# Redesigning a minibinder for a peptidase inhibitor I78 family protein

The target is a peptidase inhibitor I78 family protein from Sphingomonadales.

Target sequence: MRMAIVGLMMLGLSACAGAGSEGPATPPATAEGPCRNDGLDGFTGQKASAEVGAALLKASGAKTLRWGGPGMAMTMDFRPDRLTVSYDDAMVITSARCG

Starting binder: QPSAKAMRKMRMMISLRSDFKDYADQLEEIAKIKSKSKREAMLEIFMATLKIYIDRQKEEVKKDKDLQRLLKMLSEEMARKIKKVQ

Computed backbone of the complex, before any changes:
Amino acid sequence: MRMAIVGLMMLGLSACAGAGSEGPATPPATAEGPCRNDGLDGFTGQKASAEVGAALLKASGAKTLRWGGPGMAMTMDFRPDRLTVSYDDAMVITSARCG
Amino acid sequence: QPSAKAMRKMRMMISLRSDFKDYADQLEEIAKIKSKSKREAMLEIFMATLKIYIDRQKEEVKKDKDLQRLLKMLSEEMARKIKKVQ
């Protein structure tokens, strides 16, 4: 069935199309890319706090951290030096990703 | 919570700097939160994060008196909270 093929191809197409056209080189990052996603999963479920925020910056290598609490609007831009950390009404971190 | 005067000054100083756009946006979104306790908790995390960001720019802070004033305000507000825990 042609619909199943289209569904599977969406993953590959997204990677191809989204990466190449609107993203000119960001300002020169550090040689290693300052923000890295590796090893951040363990912070999900922790309390949003000053201490955890500092640990997130250290673990990610990000230059800056943007908090996204419930009900807060955030821009959709990409920043390679920024870690964006979301938390819920219980002040619990729900995601932490570079961008 | 910082005094209303301190909040106005902090907001003003942040909004004048284009490199602080994320922080200005966060502060405006926090100000819309109706629950006082949620707003205070969010503001605490915000101030601590902004202070870390400024502290990591040591050479820029040495040359920029507005950053020095902002850093001093943030440090004073965070110190007030520590003393209340006694």

Nothing here has been measured at the bench: all structures and effects on binding are computed predictions.

## Trial 1: Lys38Met

Lys38Met, in the binder's second helix, is predicted to impair binding severely compared with the starting design, our first reference. Lys38 forms a salt bridge with target Asp89, which uncharged methionine cannot do. That loss is a plausible cause, though the variant cannot be placed reliably on the target.

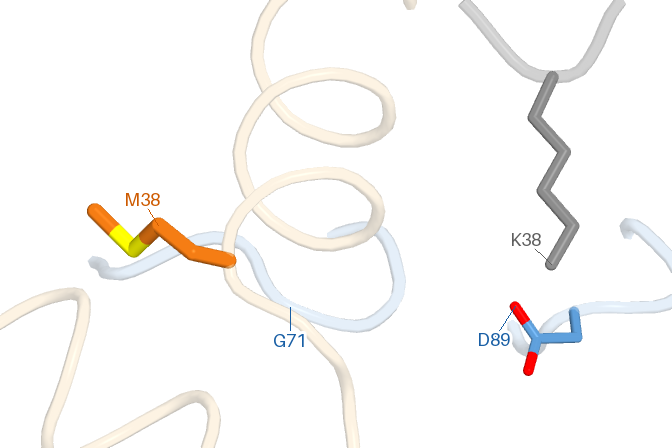
Lys38Met overlaid on the reference pose near target Gly71 and Asp89, with the old side chain gray, the new one orange and target residues blue. Each close-up shows one of several predicted models, with close polar atoms joined by dashes; some don't hold up in repeat predictions, and the text doesn't count them.

## Trial 2: Glu29Met

With Glu29Met, in the first helix, computed binding goes down sharply. Glu29 rests against target Met72 and Ala73 and hydrogen-bonds to the Ala73 backbone. Methionine is a poor substitute for a carboxylate in such a bond, but no dependable pose emerges to confirm this explanation.

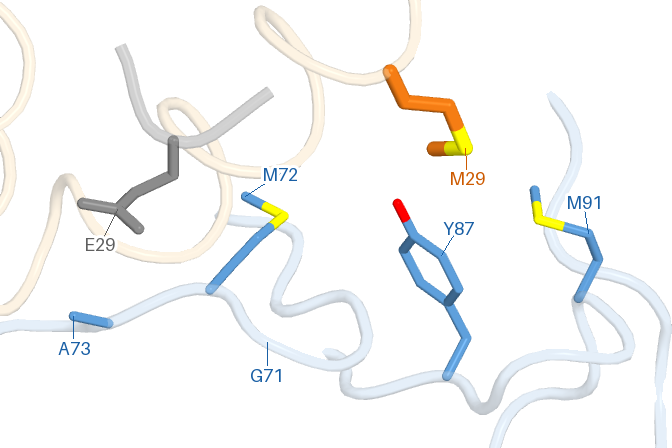
Glu29Met overlaid on the reference pose beside target Met72 and Ala73.

## Trial 3: Gln26Asn

Gln26Asn comes out ahead in the prediction and becomes the new reference. This first-helix side chain loses a carbon yet keeps its hydrogen bond to the backbone of target Trp67 and its contact with Arg66. It now lies against target Trp67 instead of Met72.

Nearby, binder Tyr23 moves its hydrogen bond from target Thr64 to the Leu65 backbone, and binder Ile33 replaces Ile30 against target Met72. The shorter amide may let the helix settle more comfortably.

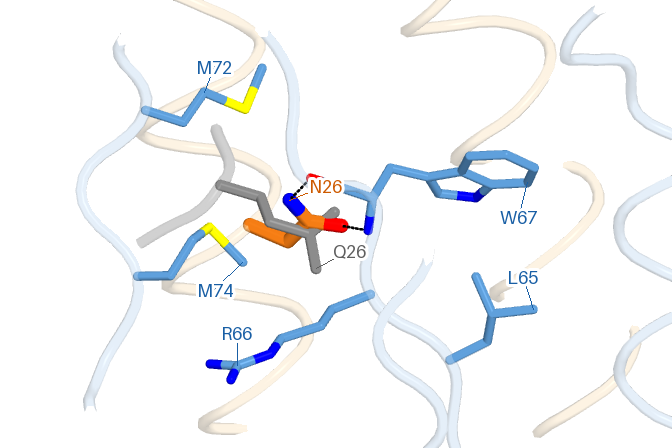
Gln26Asn with target Arg66, Trp67 and Met72.

## Trial 4: Tyr23Val/Asn26Trp

The first-helix pair Tyr23Val/Asn26Trp is expected to reduce affinity greatly. Valine gives up the tyrosine's contacts with target Thr64 and Leu65. The new tryptophan reaches target Met72 and hydrogen-bonds to Tyr87, but the bond to the Trp67 backbone disappears. The binder shifts, and its Glu29 loses hold of target Ala73. Either mutation could be responsible.

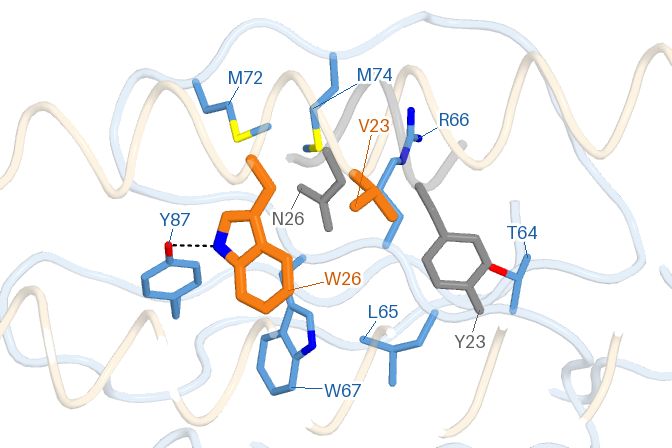
Tyr23Val/Asn26Trp with target Thr64, Leu65, Trp67 and Tyr87.

## Trial 5: Glu29Arg

Glu29Arg falls far behind the reference in the prediction. Arginine stays against target Met72 and reaches Met74, but leaves Ala73 and its backbone hydrogen bond. Arginine's side chain donates hydrogen bonds where glutamate's accepts them, so this result, like the methionine one, suggests that the site needs an acceptor.

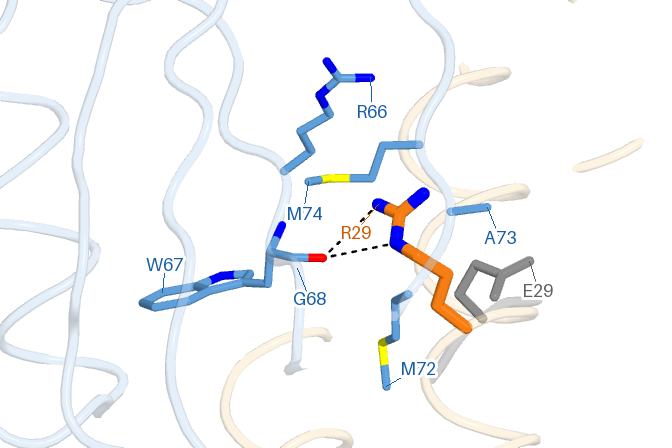
Glu29Arg with target Met72, Ala73 and Met74.

## Trial 6: Asn26Leu/Ala41Asn

Computed binding goes down with Asn26Leu/Ala41Asn. Leucine still touches target Trp67, but has no polar group to bond with its backbone and no longer meets Arg66. On the second helix, Asn41 keeps alanine's contact with target Met91, putting an amide beside a greasy side chain. Binder Glu29 also loses its backbone hydrogen bond. The effects of the two mutations cannot be separated.

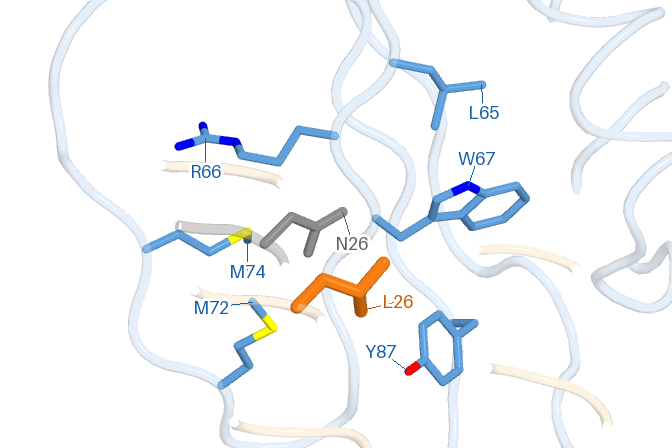
Asn26Leu with target Arg66 and Trp67.

## Trial 7: Asp25Pro/Ala48Gly

Asp25Pro/Ala48Gly, one mutation in each helix, is predicted to impair binding. Asp25 only grazes target Thr75, and proline finds no lasting partner. Gly48 lacks the methyl group that sat against target Ala50, leaving just a glancing contact. Both proline and glycine tend to destabilize helices, which may explain why binder Glu29 also comes away from target Ala73.

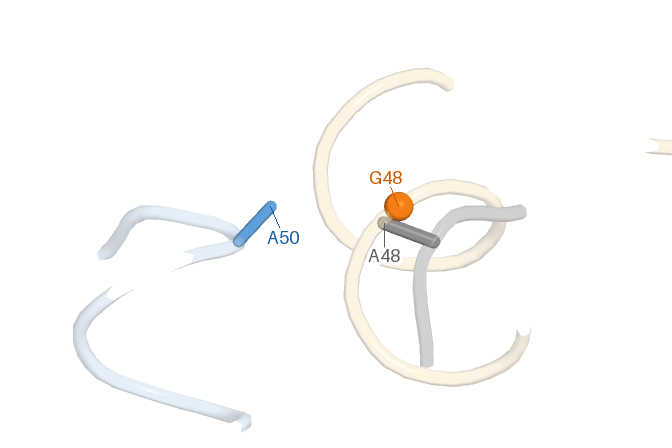
Ala48Gly opposite target Ala50.

## Trial 8: Glu29Leu/Thr49Tyr

A large drop in affinity is expected from Glu29Leu/Thr49Tyr. In the reference, Thr49 on the second helix touches target Leu65 and hydrogen-bonds to Trp67. Tyrosine may be too bulky there, but the variant has no trustworthy pose to inspect. Since replacing Glu29 alone is already very costly, this trial says little about position 49.

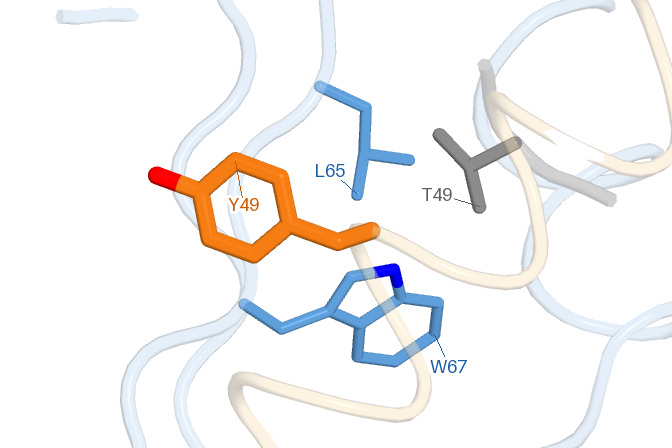
Thr49Tyr overlaid on the reference pose near target Leu65 and Trp67.

## Trial 9: Tyr23Leu/Tyr53Phe

Tyr23Leu/Tyr53Phe is predicted to improve binding, and both mutations join Gln26Asn in the reference. Leu23 merely brushes target Leu65, giving up the tyrosine's backbone hydrogen bond and its contact with Thr64. On the second helix, Phe53 keeps a ring against target Thr64 and also meets Lys63.

New polar links appear along the first helix: binder Ser15 hydrogen-bonds to target Lys63, binder Asp19 forms a salt bridge with that lysine, and binder Ser18 bonds to target Arg79. Trimming the tyrosines may make room for this network, although neither mutation can be credited alone.

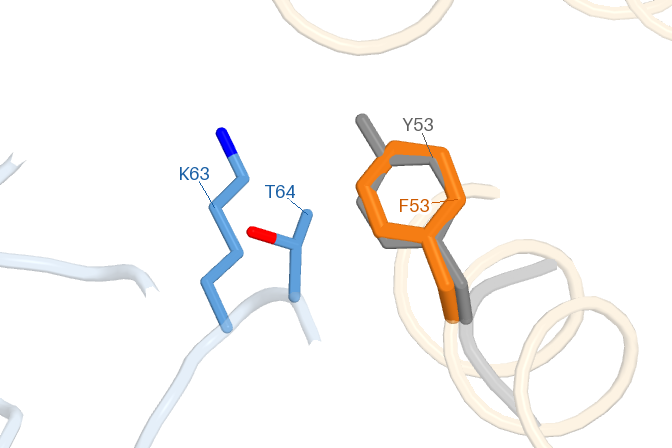
Tyr53Phe with target Lys63 and Thr64.

## Trial 10: Ile33Ala/Met42Gln

Ile33Ala/Met42Gln leaves computed binding about level, so the reference stands. In the loop between the helices, Ala33 loses isoleucine's contact with target Met72. On the second helix, Gln42 drops methionine's contact with target Trp67, stays against Tyr87 and Met91, and adds a hydrogen bond to Tyr87. Both changes may be harmless, or they may offset each other.

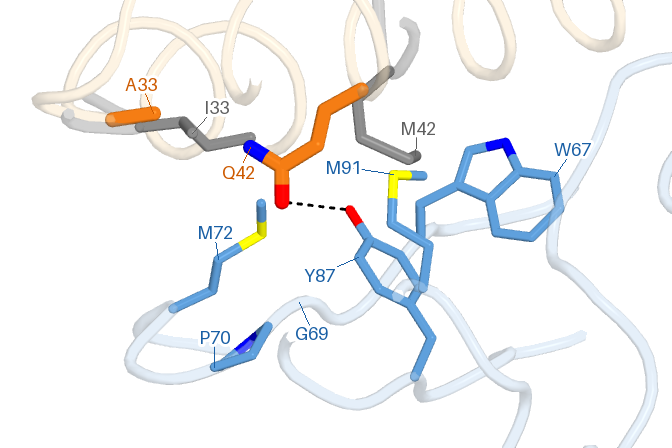
Ile33Ala/Met42Gln with target Trp67, Met72, Tyr87 and Met91.

## Trial 11: Ile33Gly

Ile33Gly comes out far behind in the prediction. No reliable bound arrangement is found. Glycine removes the side chain that touched target Met72, but alanine also lost that contact without an overall penalty. Glycine may make the loop too flexible, or Gln42 may have masked the cost in the previous trial.

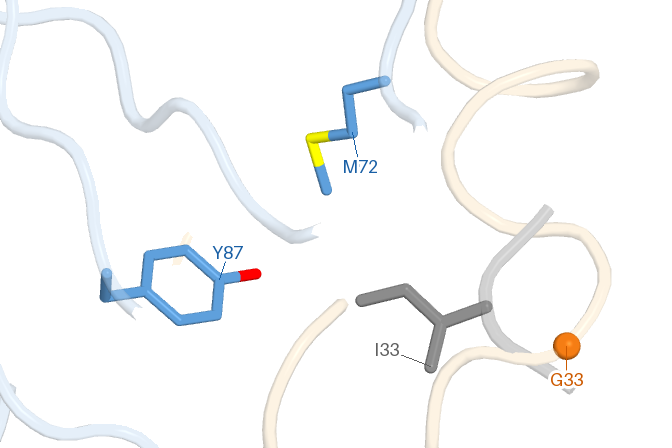
Ile33Gly overlaid on the reference pose near target Met72 and Tyr87.

## Trial 12: Glu29Phe

Glu29Phe is expected to reduce affinity substantially. The ring spreads over target Gly69, Pro70 and Met72 but cannot hydrogen-bond to the Ala73 backbone, and binder Asp22 loses its salt bridge with target Arg79. Nonpolar contact apparently cannot replace what glutamate supplies here.

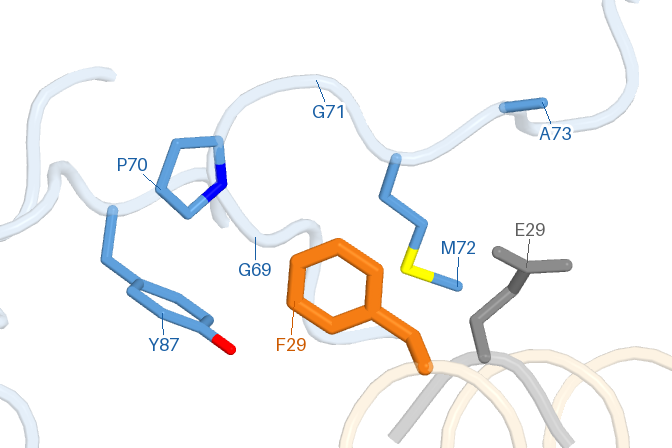
Glu29Phe with target Gly69, Pro70, Met72 and Ala73.

## Trial 13: Asp22Ser/Ile45Val

The prediction for Asp22Ser/Ile45Val is essentially a tie, and neither mutation is kept. On the first helix, Asp22 forms salt bridges with target Arg79 and Arg82 but sits near the negative Asp77. Serine touches Arg79 and hydrogen-bonds to Arg82, perhaps shedding repulsion along with attraction. On the second helix, the smaller Val45 still meets target Ser49 and Trp67 but no longer reaches target Ala48.

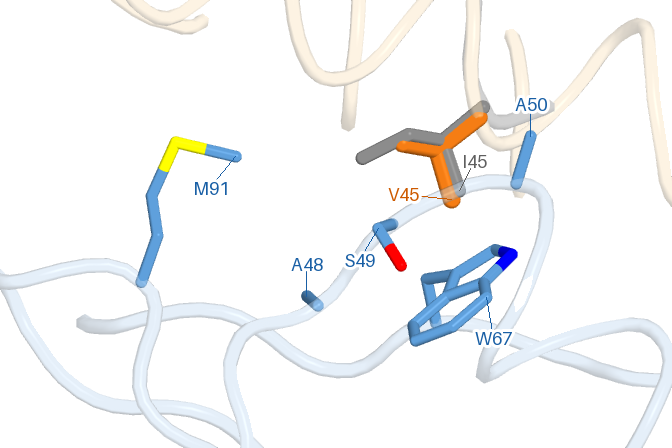
Ile45Val with target Ala48, Ser49 and Trp67.

## Trial 14: Phe53Ile

Phe53Ile sends computed binding steeply down. Isoleucine retains the contact with target Thr64 but loses Lys63. Binder Ser15 and Asp19 also lose their links to that lysine, and binder Ser18 its bond to target Arg79. The flat ring may hold Lys63 in position for its polar partners in a way that a branched side chain cannot.

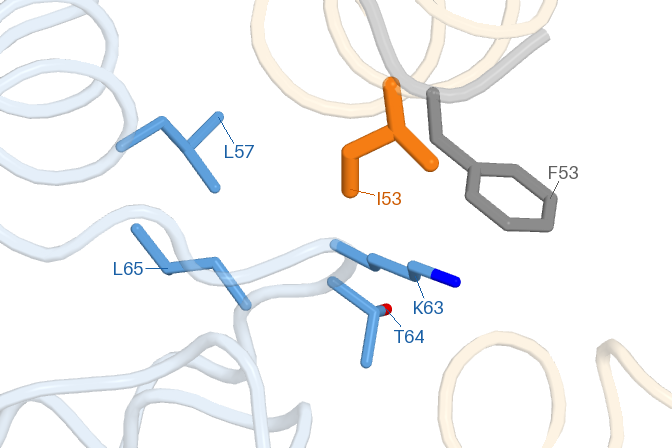
Phe53Ile with target Leu57, Lys63 and Thr64.

## Trial 15: Asp19His

Asp19His makes little difference to predicted binding and is not carried forward. Aspartate forms salt bridges with target Lys63 and Arg79 while lying close to the like-charged Asp81. Histidine gives up the bridges, stays against target Thr64 and hydrogen-bonds to Asp81, while binder Ser15 loses its bond to the lysine. Turning a repulsive neighbor into a partner may balance these losses.

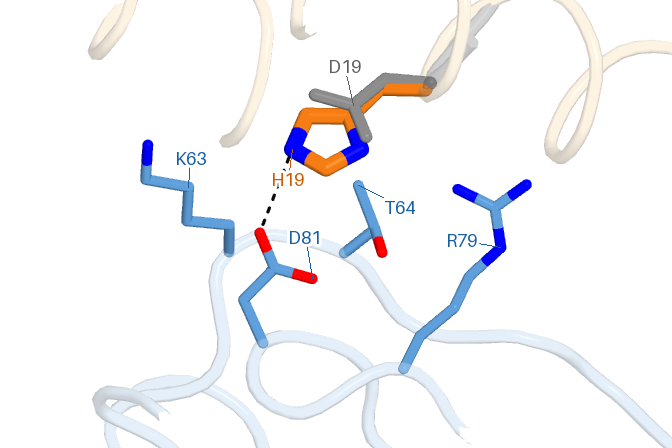
Asp19His with target Lys63, Thr64, Arg79 and Asp81.

## Trial 16: Asn26Trp/Arg56Thr

Asn26Trp/Arg56Thr is predicted to impair binding badly. Tryptophan again trades the hydrogen bond with the target's Trp67 backbone for one with Tyr87, and again the binder shifts. On the second helix, the short Thr56 loses arginine's bond to the backbone of target Ala62. The repeated shift suggests that tryptophan is too large for position 26, though it is never tested alone.

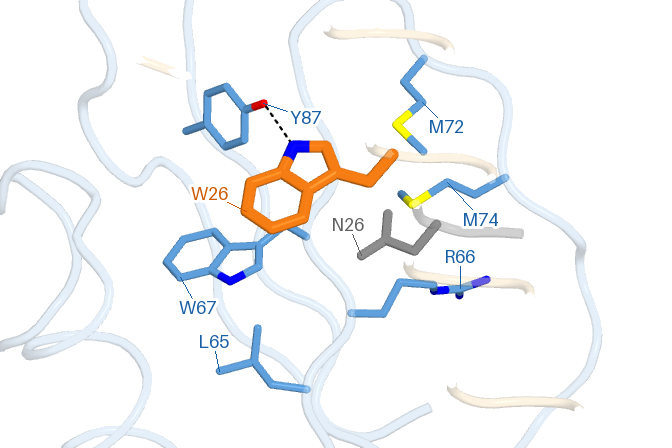
Asn26Trp with target Arg66, Trp67 and Tyr87.

## The final design and what the target wants

The best design is Tyr23Leu/Gln26Asn/Tyr53Phe, from trial 9. It comes out far ahead of the starting binder in the prediction, with a confidently modelled interface.

Final binder: QPSAKAMRKMRMMISLRSDFKDLADNLEEIAKIKSKSKREAMLEIFMATLKIFIDRQKEEVKKDKDLQRLLKMLSEEMARKIKKVQ

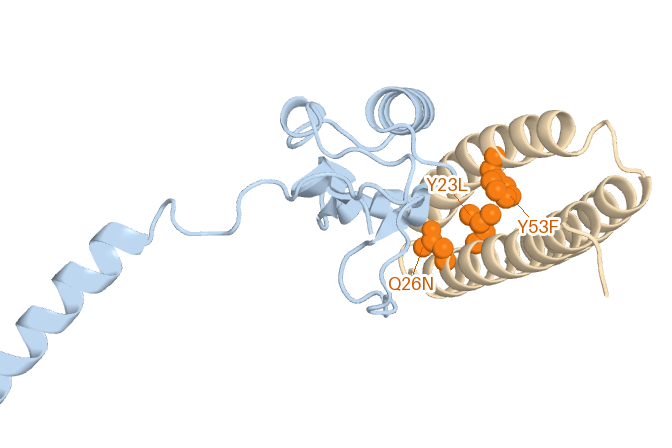
The final complex, with the target pale blue, the binder pale orange and the side chains changed by Tyr23Leu/Gln26Asn/Tyr53Phe as orange spheres.

On the first helix, the predictions favor polar side chains that engage the target's backbone: a compact asparagine at 26 for Trp67, and glutamate at 29 for Ala73. Earlier in that helix, Ser15, Ser18, Asp19 and Asp22 face the target's Lys63, Arg79 and Arg82. This patch also holds acidic residues, and neutral hydrogen-bonding side chains appear tolerable at binder positions 19 and 22.

On the second helix, they favor lysine at 38 opposite target Asp89, and phenylalanine at 53 against target Lys63 and Thr64, in combination with leucine at binder position 23. Between those sites, binder Ala41, Met42, Ile45, Ala48, Thr49 and Ile52 cover a largely nonpolar surface that includes target Ala50, Leu57, Trp67 and Met91. Paired mutations suggest some latitude at 42 and 45.

The predictions argue most clearly against nonpolar or positive side chains at 29, methionine at 38, glycine at 33 and isoleucine at 53. With less certainty, because the mutations came in pairs, they also disfavor leucine or tryptophan at 26 and proline or glycine within the helices.